The target was the No apical meristem-associated C-terminal domain-containing protein from Phytophthora.

Target sequence: MSKSRGPNFQLDEDKALCQAWLNTSGDGGTGTNQTGDDFYKRVKATFDEELRENDKWVAERNYRPLSNRLSTISHDVSKFVACHAKVSALEPSGCTQTDIEHQAIELYESVKKNGNFRFLQCWYILKDAPKWGAWHARKEAKQTQKTKTSRKNIFSTTR

Starting binder sequence: MSNEEIREILNEIRRSLDLALFLISRALNKTGPDEFPEVRKSLKSMDRSLTKMYYAAIRAIKEVQ

Computed backbone of the complex, before any changes:
């Protein structure tokens, strides 16, 4: 039976997942390039500990839902990063530090397909981590290779 | 007021709550665990309260048809 999904991920769970990924990635490997199951089992252990220690436990999450959720987070955060870069280029002097983030969220959400941006806190955790940047670039390169045979460029940065 | 108009207002409330949570995260990240201990305690308390309000805003948005 394939009904393995728990309730919708909460903000505290998404934050804990991003932090657990960063902590586990520091163990001498890239995230998805080690054996994926073993890596995400370690991510799960840190994720569970973080939530329980902060009294924020919601539901049991196996390591595969955590892997899937992180992929969703990474994809949407990448779209937000592009929005943030566009707004930063247009908002020179006079903007407060949060005006750029506010306008980037609005730009992201102005694209009907995107819906609401759900991962601002995740972006904050991930944005300065070189490990996340490198891991994401490799995932994007692999995905671009696969989607070129389908000739769908709607969500691709290919030419 | 149209559904689109109330949804826009609720989304601005949601975005404002998210940005407040972002600022709390920055303040905690930029302070060491021994710096400003009473302020950090307050920031953690605000984080819990604002997180509840953030979910209330999301729920309100879903209730707009």
């Amino acid at each position: 039976m394939s009904k393995s999904r728990g309730p919708n991920f909460q903000l505290d769970e998404d934050k804990a997942l991003c932090q657990a990924w960063l902590n586990t990635s520091g163990d001498g490997g890239t995230g998805t390039n080690q054996t994926g199951d073993d890596f995400y089992k370690r991510v799960k252990a840190t994720f569970d500990e973080e939530l329980r220690e902060n009294d924020k436990w919601v539901a049991e999450r196996n390591y595969r839902p955590l892997s899937n959720r992180l992929s969703t987070i990474s994809h949407d955060v990448s779209k937000f990063v592009a929005c943030h870069a566009k707004v930063s280029a247009l908002e020179p002097s006079g903007c407060t530090q949060t005006d750029i983030e506010h306008q980037a969220i609005e730009l992201y959400e102005s694209v009907k397909k995107n819906g609401n941006f759900r991962f601002l806190q995740c972006w904050y955790i991930l944005k300065d981590a070189p490990k996340w940047g490198a891991w994401h670039a490799r995932k994007e390169a692999k995905q671009t290779q696969k989607t070129k045979t389908s000739r769908k460029n709607i969500f691709s940065t290919t030419r | 007021m149209s559904n689109e108009e109330i949804r826009e207002i609720l989304n601005e409330i949601r975005r404002s709550l998210d940005l407040a949570l972002f600022l709390i995260s920055r303040a905690l990240n930029k302070t060491g665990p021994d710096e400003f201990p009473e302020v950090r305690k307050s920031l953690k308390s605000m984080d819990r309260s604002l997180t509840k309000m953030y979910y209330a805003a999301i729920r309100a948005i879903k209730e707009v048809q």

Every structure and binding outcome here was computed, and none was measured.

## Mutant 1: R15K

Arg15, in the binder's first helix, packed against the target's Ile105 and Glu106 and formed a salt bridge with Glu109. With R15K, predicted binding deteriorated sharply versus the starting design. No reliable pose emerged. Lysine kept the charge, so arginine's reach and broad guanidinium group probably mattered.

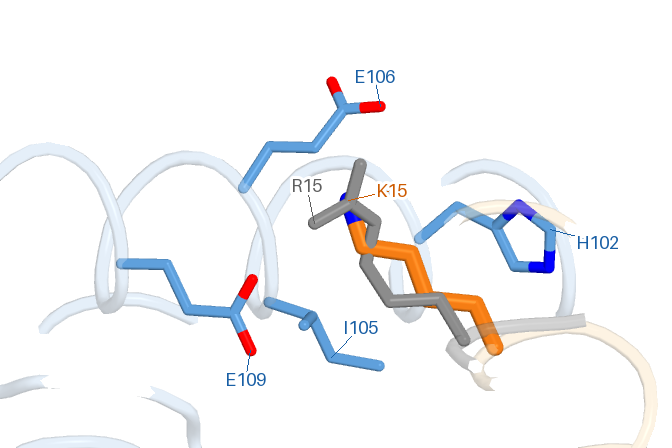
R15K by the target's His102, Ile105, Glu106 and Glu109, with the old side chain gray, the new one orange and target residues blue. Here and below, any dashes link polar atoms that lie close in one sampled model; the text counts only contacts that most of the models share.

## Mutant 2: R14K

The binder's neighboring Arg14 also paired with the target's Glu109 and lay against Asn116. For the R14K variant, modelled binding became far weaker. Its placement was uncertain, again suggesting that positive charge alone was insufficient near Glu109.

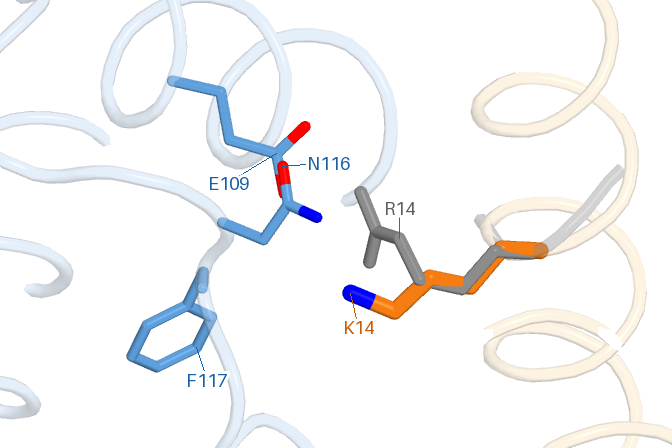
R14K, laid onto the earlier pose, by the target's Glu109, Asn116 and Phe117.

## Mutant 3: S16H and N29P

In the first helix, Ser16 had no steady target contact, while Asn29 packed and hydrogen-bonded with the target's Tyr124. The predicted interaction benefited from S16H and N29P, and both were carried forward. His16 grazed the target's His102, and Pro29 made no lasting contact. The binder's Arg15 gained packing on His102, and Leu19 on the target's Thr98. The helix may have settled differently, but neither mutation could be credited alone.

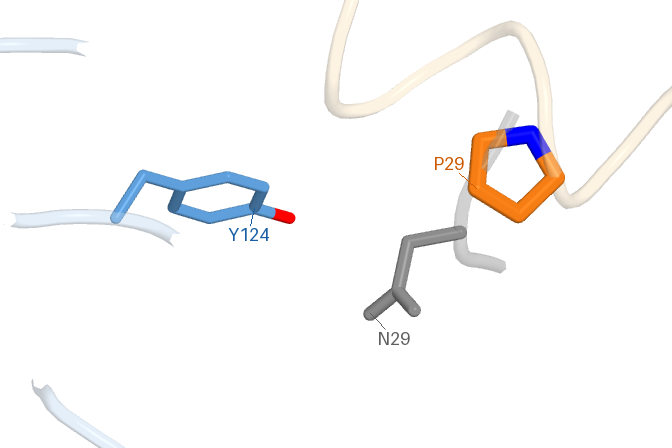
N29P by the target's Tyr124.

## Mutant 4: F22V and Y55L

The binder's Phe22 rested against the target's Glu101, Leu120, Trp123 and Tyr124. Tyr55, in the second helix, hydrogen-bonded to the backbone of the target's Leu11. Under F22V and Y55L, predicted affinity went down steeply, with no dependable pose. Valine may have been too short and leucine could not supply the hydrogen bond, but their effects were inseparable.

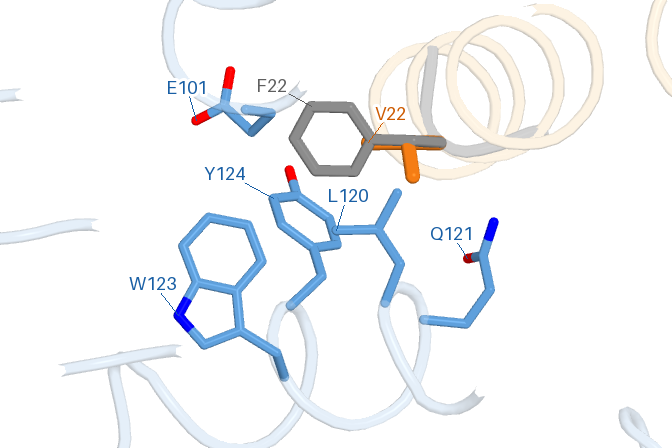
F22V, laid onto the earlier pose, by the target's Glu101, Leu120, Trp123 and Tyr124.

## Mutant 5: Y55F

Y55F removed only the hydroxyl of the tyrosine that bonded to the target's Leu11 backbone. Computed binding deteriorated greatly versus the best design so far. The binder could not be placed with confidence. Since the ring remained, that hydrogen bond was probably an important anchor.

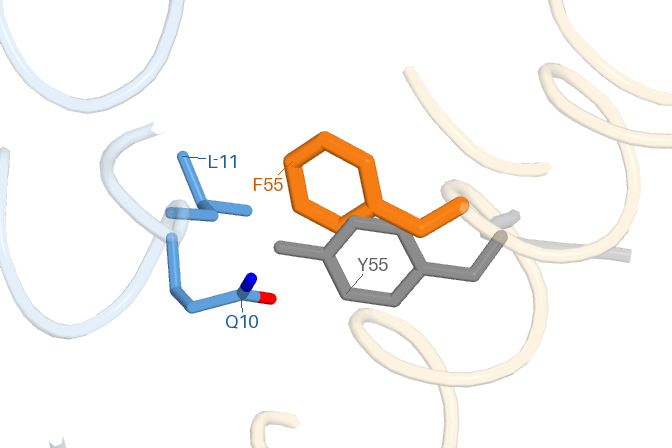
Y55F by the target's Gln10 and Leu11.

## Mutant 6: R15Y and L19I

Besides pairing with the target's Glu109, Arg15 packed on His102, Ile105 and Glu106. One turn along, Leu19 touched the target's Thr98, Glu101, His102 and Ile105. For the R15Y and L19I variant, binding was expected to be much poorer, and no convincing complex formed. Losing the salt bridge was a plausible cause, though isoleucine's different branching could also have contributed.

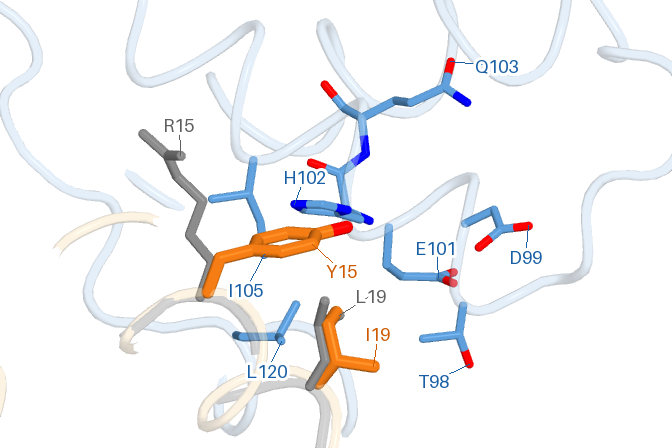
R15Y and L19I, laid onto the earlier pose, by target residues including Thr98, Glu101, His102 and Ile105.

## Mutant 7: Y55K

Y55K put a flexible, charged side chain in place of the tyrosine bonded to the target's Leu11 backbone. The modelled interaction suffered. Lys55 hydrogen-bonded to the target's Gln10 instead, which apparently compensated only in part.

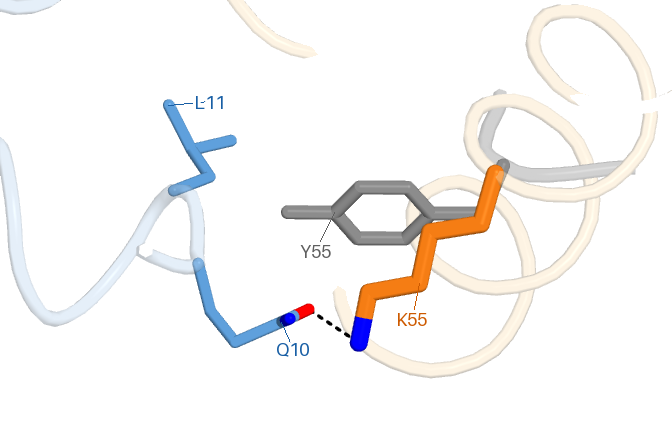
Y55K by the target's Gln10 and Leu11.

## Mutant 8: E12Q and S25A

In the first helix, Glu12 hydrogen-bonded to the target's His102 while sitting near the like-charged Glu106, and Ser25 hydrogen-bonded to the target's Gln121. Under E12Q and S25A, predicted affinity went down. Gln12 bonded to Glu106, and Ala25 packed on the target's Tyr124. Losing the original hydrogen bonds may have outweighed relief of the repulsion, though neither mutation was tested alone.

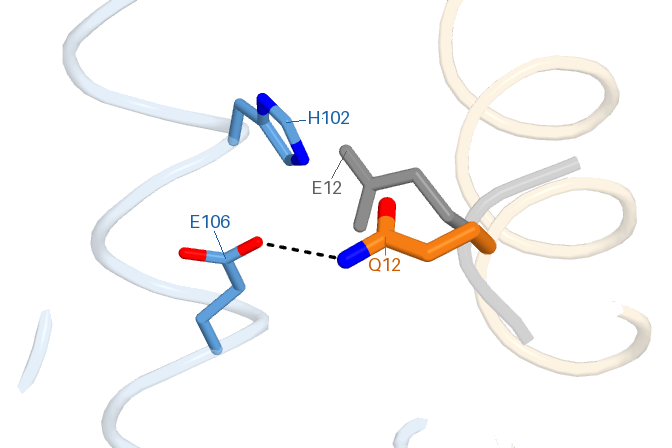
E12Q by the target's His102 and Glu106.

## Mutant 9: T51Q

Thr51, in the binder's second helix, had no consistent contact with the target. With T51Q, predicted binding improved over the best design so far, and the mutation was kept. Gln51 packed on the target's Leu11 and hydrogen-bonded to Asp12, while the binder's Tyr54 and Tyr55 also gained packing on Leu11. The longer, neutral side chain probably bridged a gap that threonine could not.

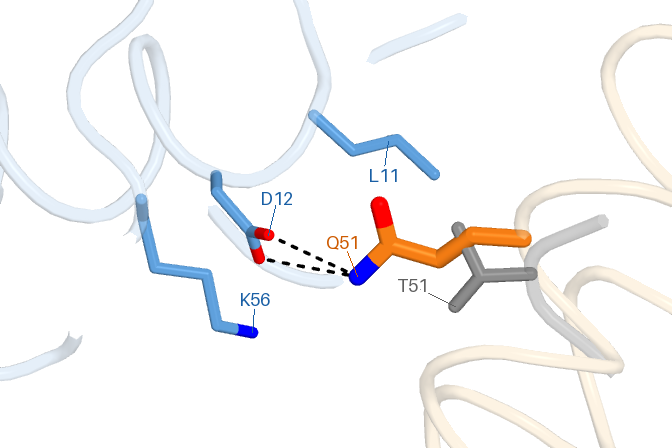
T51Q by the target's Leu11, Asp12 and Lys56.

## Mutant 10: R14E and D18S

Arg14 held its salt bridge to the target's Glu109 and packed and hydrogen-bonded with Asn116. The binder's Asp18 lay against the target's Leu120. For the R14E and D18S variant, computed binding fell drastically, leaving no trustworthy pose. A negative charge facing Glu109 was a likely liability, while the share due to D18S remained unknown.

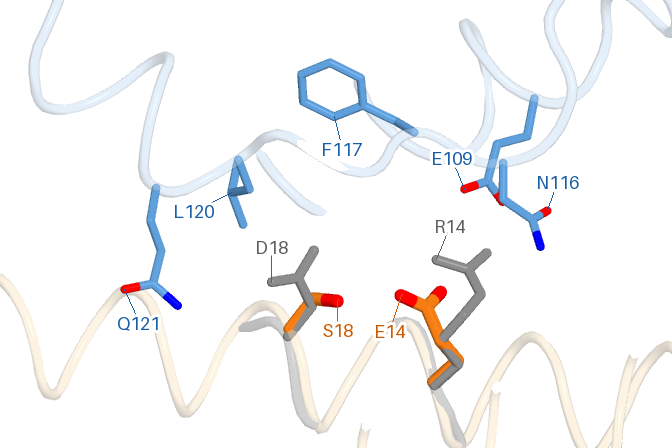
R14E and D18S, laid onto the earlier pose, by the target's Glu109, Asn116, Leu120 and Gln121.

## Mutant 11: H16Q

The binder's His16 only brushed the target's His102. The predicted interaction was essentially unaffected by H16Q, and histidine stayed. Gln16 made a similarly faint contact, suggesting a peripheral position. The binder's Tyr54 and Tyr55 lost their packing on the target's Leu11 at no evident cost.

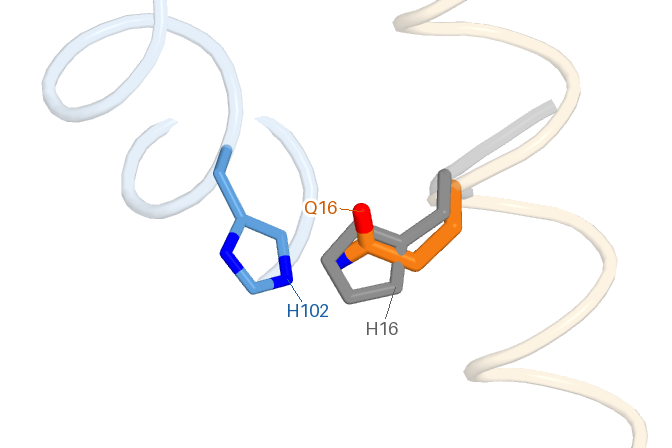
H16Q by the target's His102.

## Mutant 12: R14H and Y55H

Arg14 engaged the target's Glu109 and Asn116, while Tyr55 packed and hydrogen-bonded with both Gln10 and Leu11 of the target. Under R14H and Y55H, expected affinity went down dramatically, and the binding mode was unresolved. Histidine, shorter than either residue and mostly neutral, may have failed at either site or both.

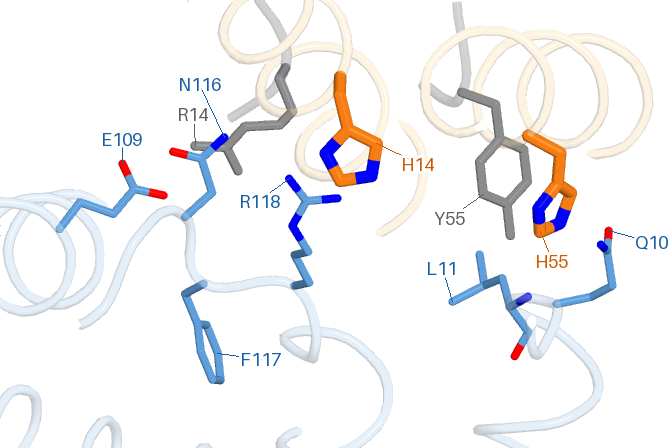
R14H and Y55H by target residues including Gln10, Leu11, Glu109 and Asn116.

## Mutant 13: L19Y

The binder's Leu19 nestled against the target's Glu101, His102 and Ile105. With L19Y, modelled binding deteriorated severely versus the best design so far. Tyr19 hydrogen-bonded to the target's Thr98 and Glu101 and reached Leu120, but left Ile105. The binder's Glu12 and Arg15 lost contact with His102, and its Asp18 with Leu120. The bulky ring probably won its new contacts by displacing its neighbors.

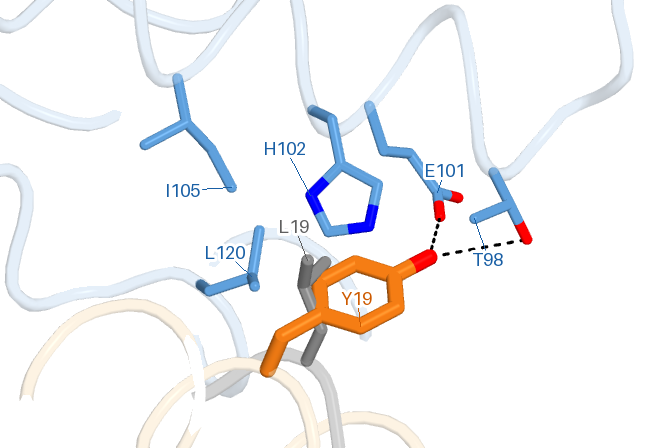
L19Y by the target's Thr98, Glu101, His102, Ile105 and Leu120.

## Mutant 14: L23V

Leu23, in the first helix, leaned on the target's Thr98. For the L23V variant, predicted binding persisted about unchanged, and leucine was retained. The shorter valine scarcely reached Thr98, so this packing seemed to contribute little.

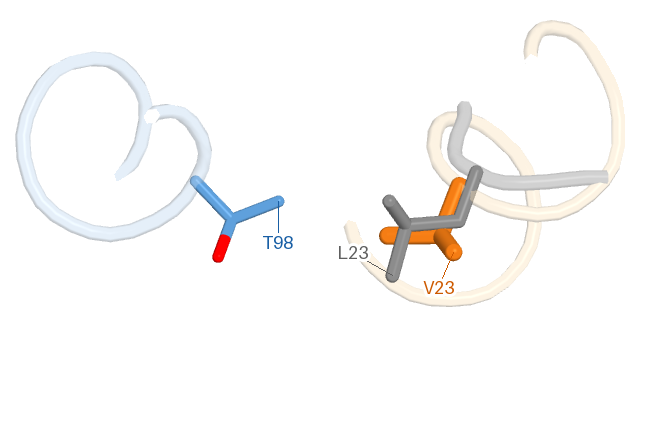
L23V by the target's Thr98.

## Mutant 15: L21D

Leu21, also in the first helix, made only glancing contact with the target's Leu11 and Gln121. The computed interaction suffered heavily with L21D. Asp21 still skimmed Gln121, but the binder's Arg15, Asp18 and Leu23 lost packing on the target's His102, Leu120 and Thr98, respectively. Leucine's own contacts hardly explained so large a loss. Aspartate, charged and a poor helix former, may have disturbed the binder's structure.

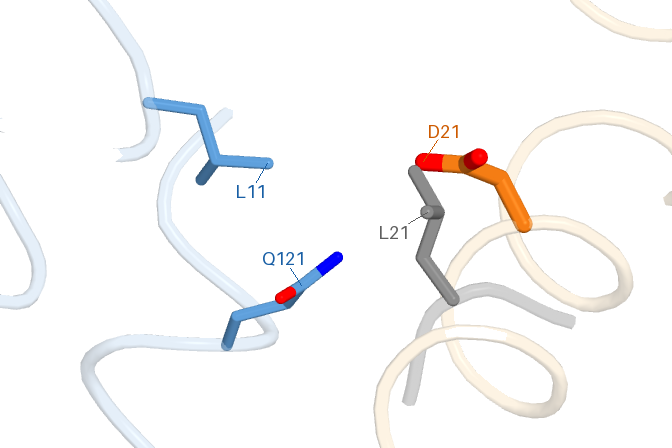
L21D by the target's Leu11 and Gln121.

## Mutant 16: Q51E

The binder's Gln51 packed on the target's Leu11 and hydrogen-bonded to Asp12. Under Q51E, predicted affinity went down. Glu51 lost both interactions and put a negative charge beside Asp12. With the shape nearly unchanged, repulsion and the missing hydrogen-bond donor were the likely causes.

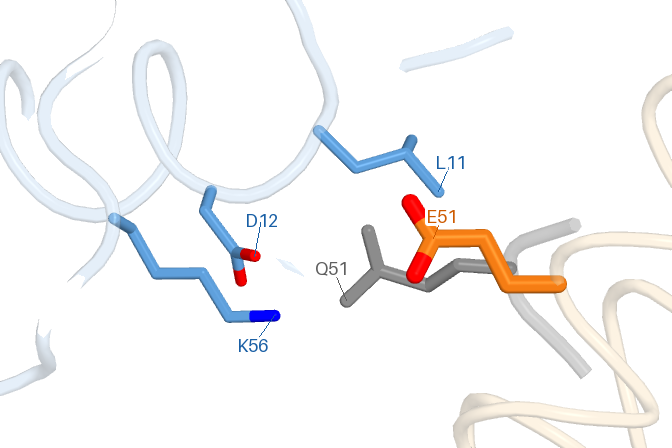
Q51E by the target's Leu11, Asp12 and Lys56.

## Mutant 17: R26Q

Arg26, late in the first helix, hydrogen-bonded to the target's Gln97 and packed on Tyr124. With R26Q, modelled binding held roughly steady versus the best design so far, which kept its arginine. Gln26 preserved the Tyr124 packing, suggesting that the charge and the Gln97 bond were dispensable in this design.

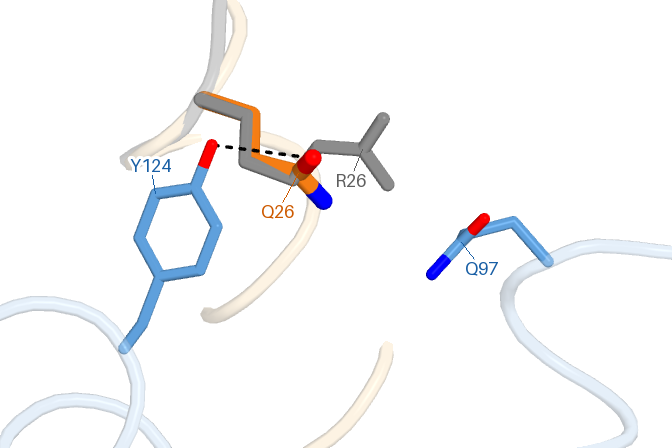
R26Q by the target's Gln97 and Tyr124.

## Mutant 18: F22L

The binder's Phe22 occupied the patch formed by the target's Glu101, Leu120, Trp123 and Tyr124. For the F22L variant, predicted binding improved, and the mutation was adopted. Leu22 gave up Trp123, kept the other contacts and added the target's Gln121. The binder's Arg26 gained a salt bridge to Glu101 and packing on the target's Gln97. The smaller hydrophobic side chain may have let the helix seat more snugly.

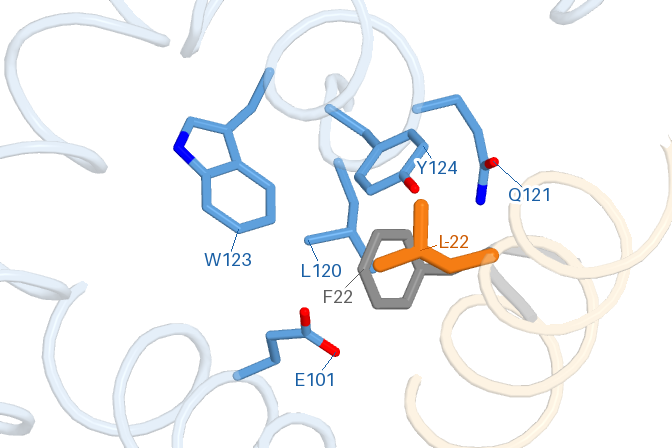
F22L by the target's Glu101, Leu120, Gln121, Trp123 and Tyr124.

## The final design and the target's preferences

The best design overall carried S16H, F22L, N29P and T51Q. It had a confidently modelled interface and was predicted to bind far better than the starting design.

Final binder sequence: MSNEEIREILNEIRRHLDLALLLISRALPKTGPDEFPEVRKSLKSMDRSLQKMYYAAIRAIKEVQ

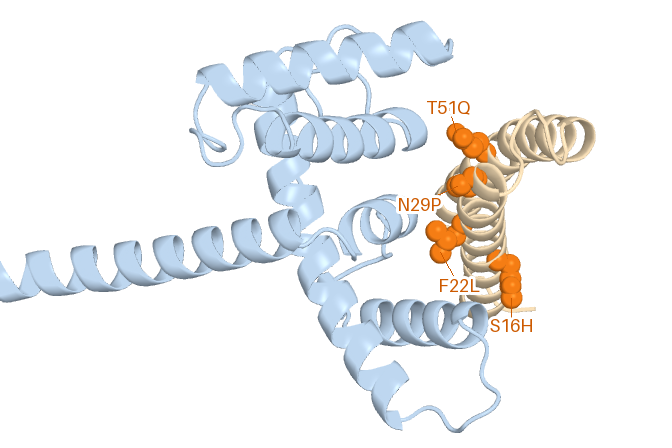
The final complex, with the target pale blue, the binder pale orange and side chains that differ from the start as orange spheres.

Along the binder's first helix, the predictions favored arginine at both 14 and 15, facing the target's Glu109. They favored leucine at 19, against the target's His102 and Ile105, and at 22, against Leu120 and Tyr124. Leu21 appeared worth keeping despite its faint contact, as did Glu12 and Ser25, judged only as a pair. Positions 16, 23 and 26 tolerated the substitutions tested singly.

In the second helix, the predictions favored a neutral hydrogen-bond donor, glutamine, at 51 opposite the target's Asp12, and tyrosine at 55, with its hydroxyl available to the target's Leu11 backbone.

They argued against lysine in place of Arg14 or Arg15, a bulky ring at 19, a negative charge at 21 or 51, and any tested replacement of Tyr55.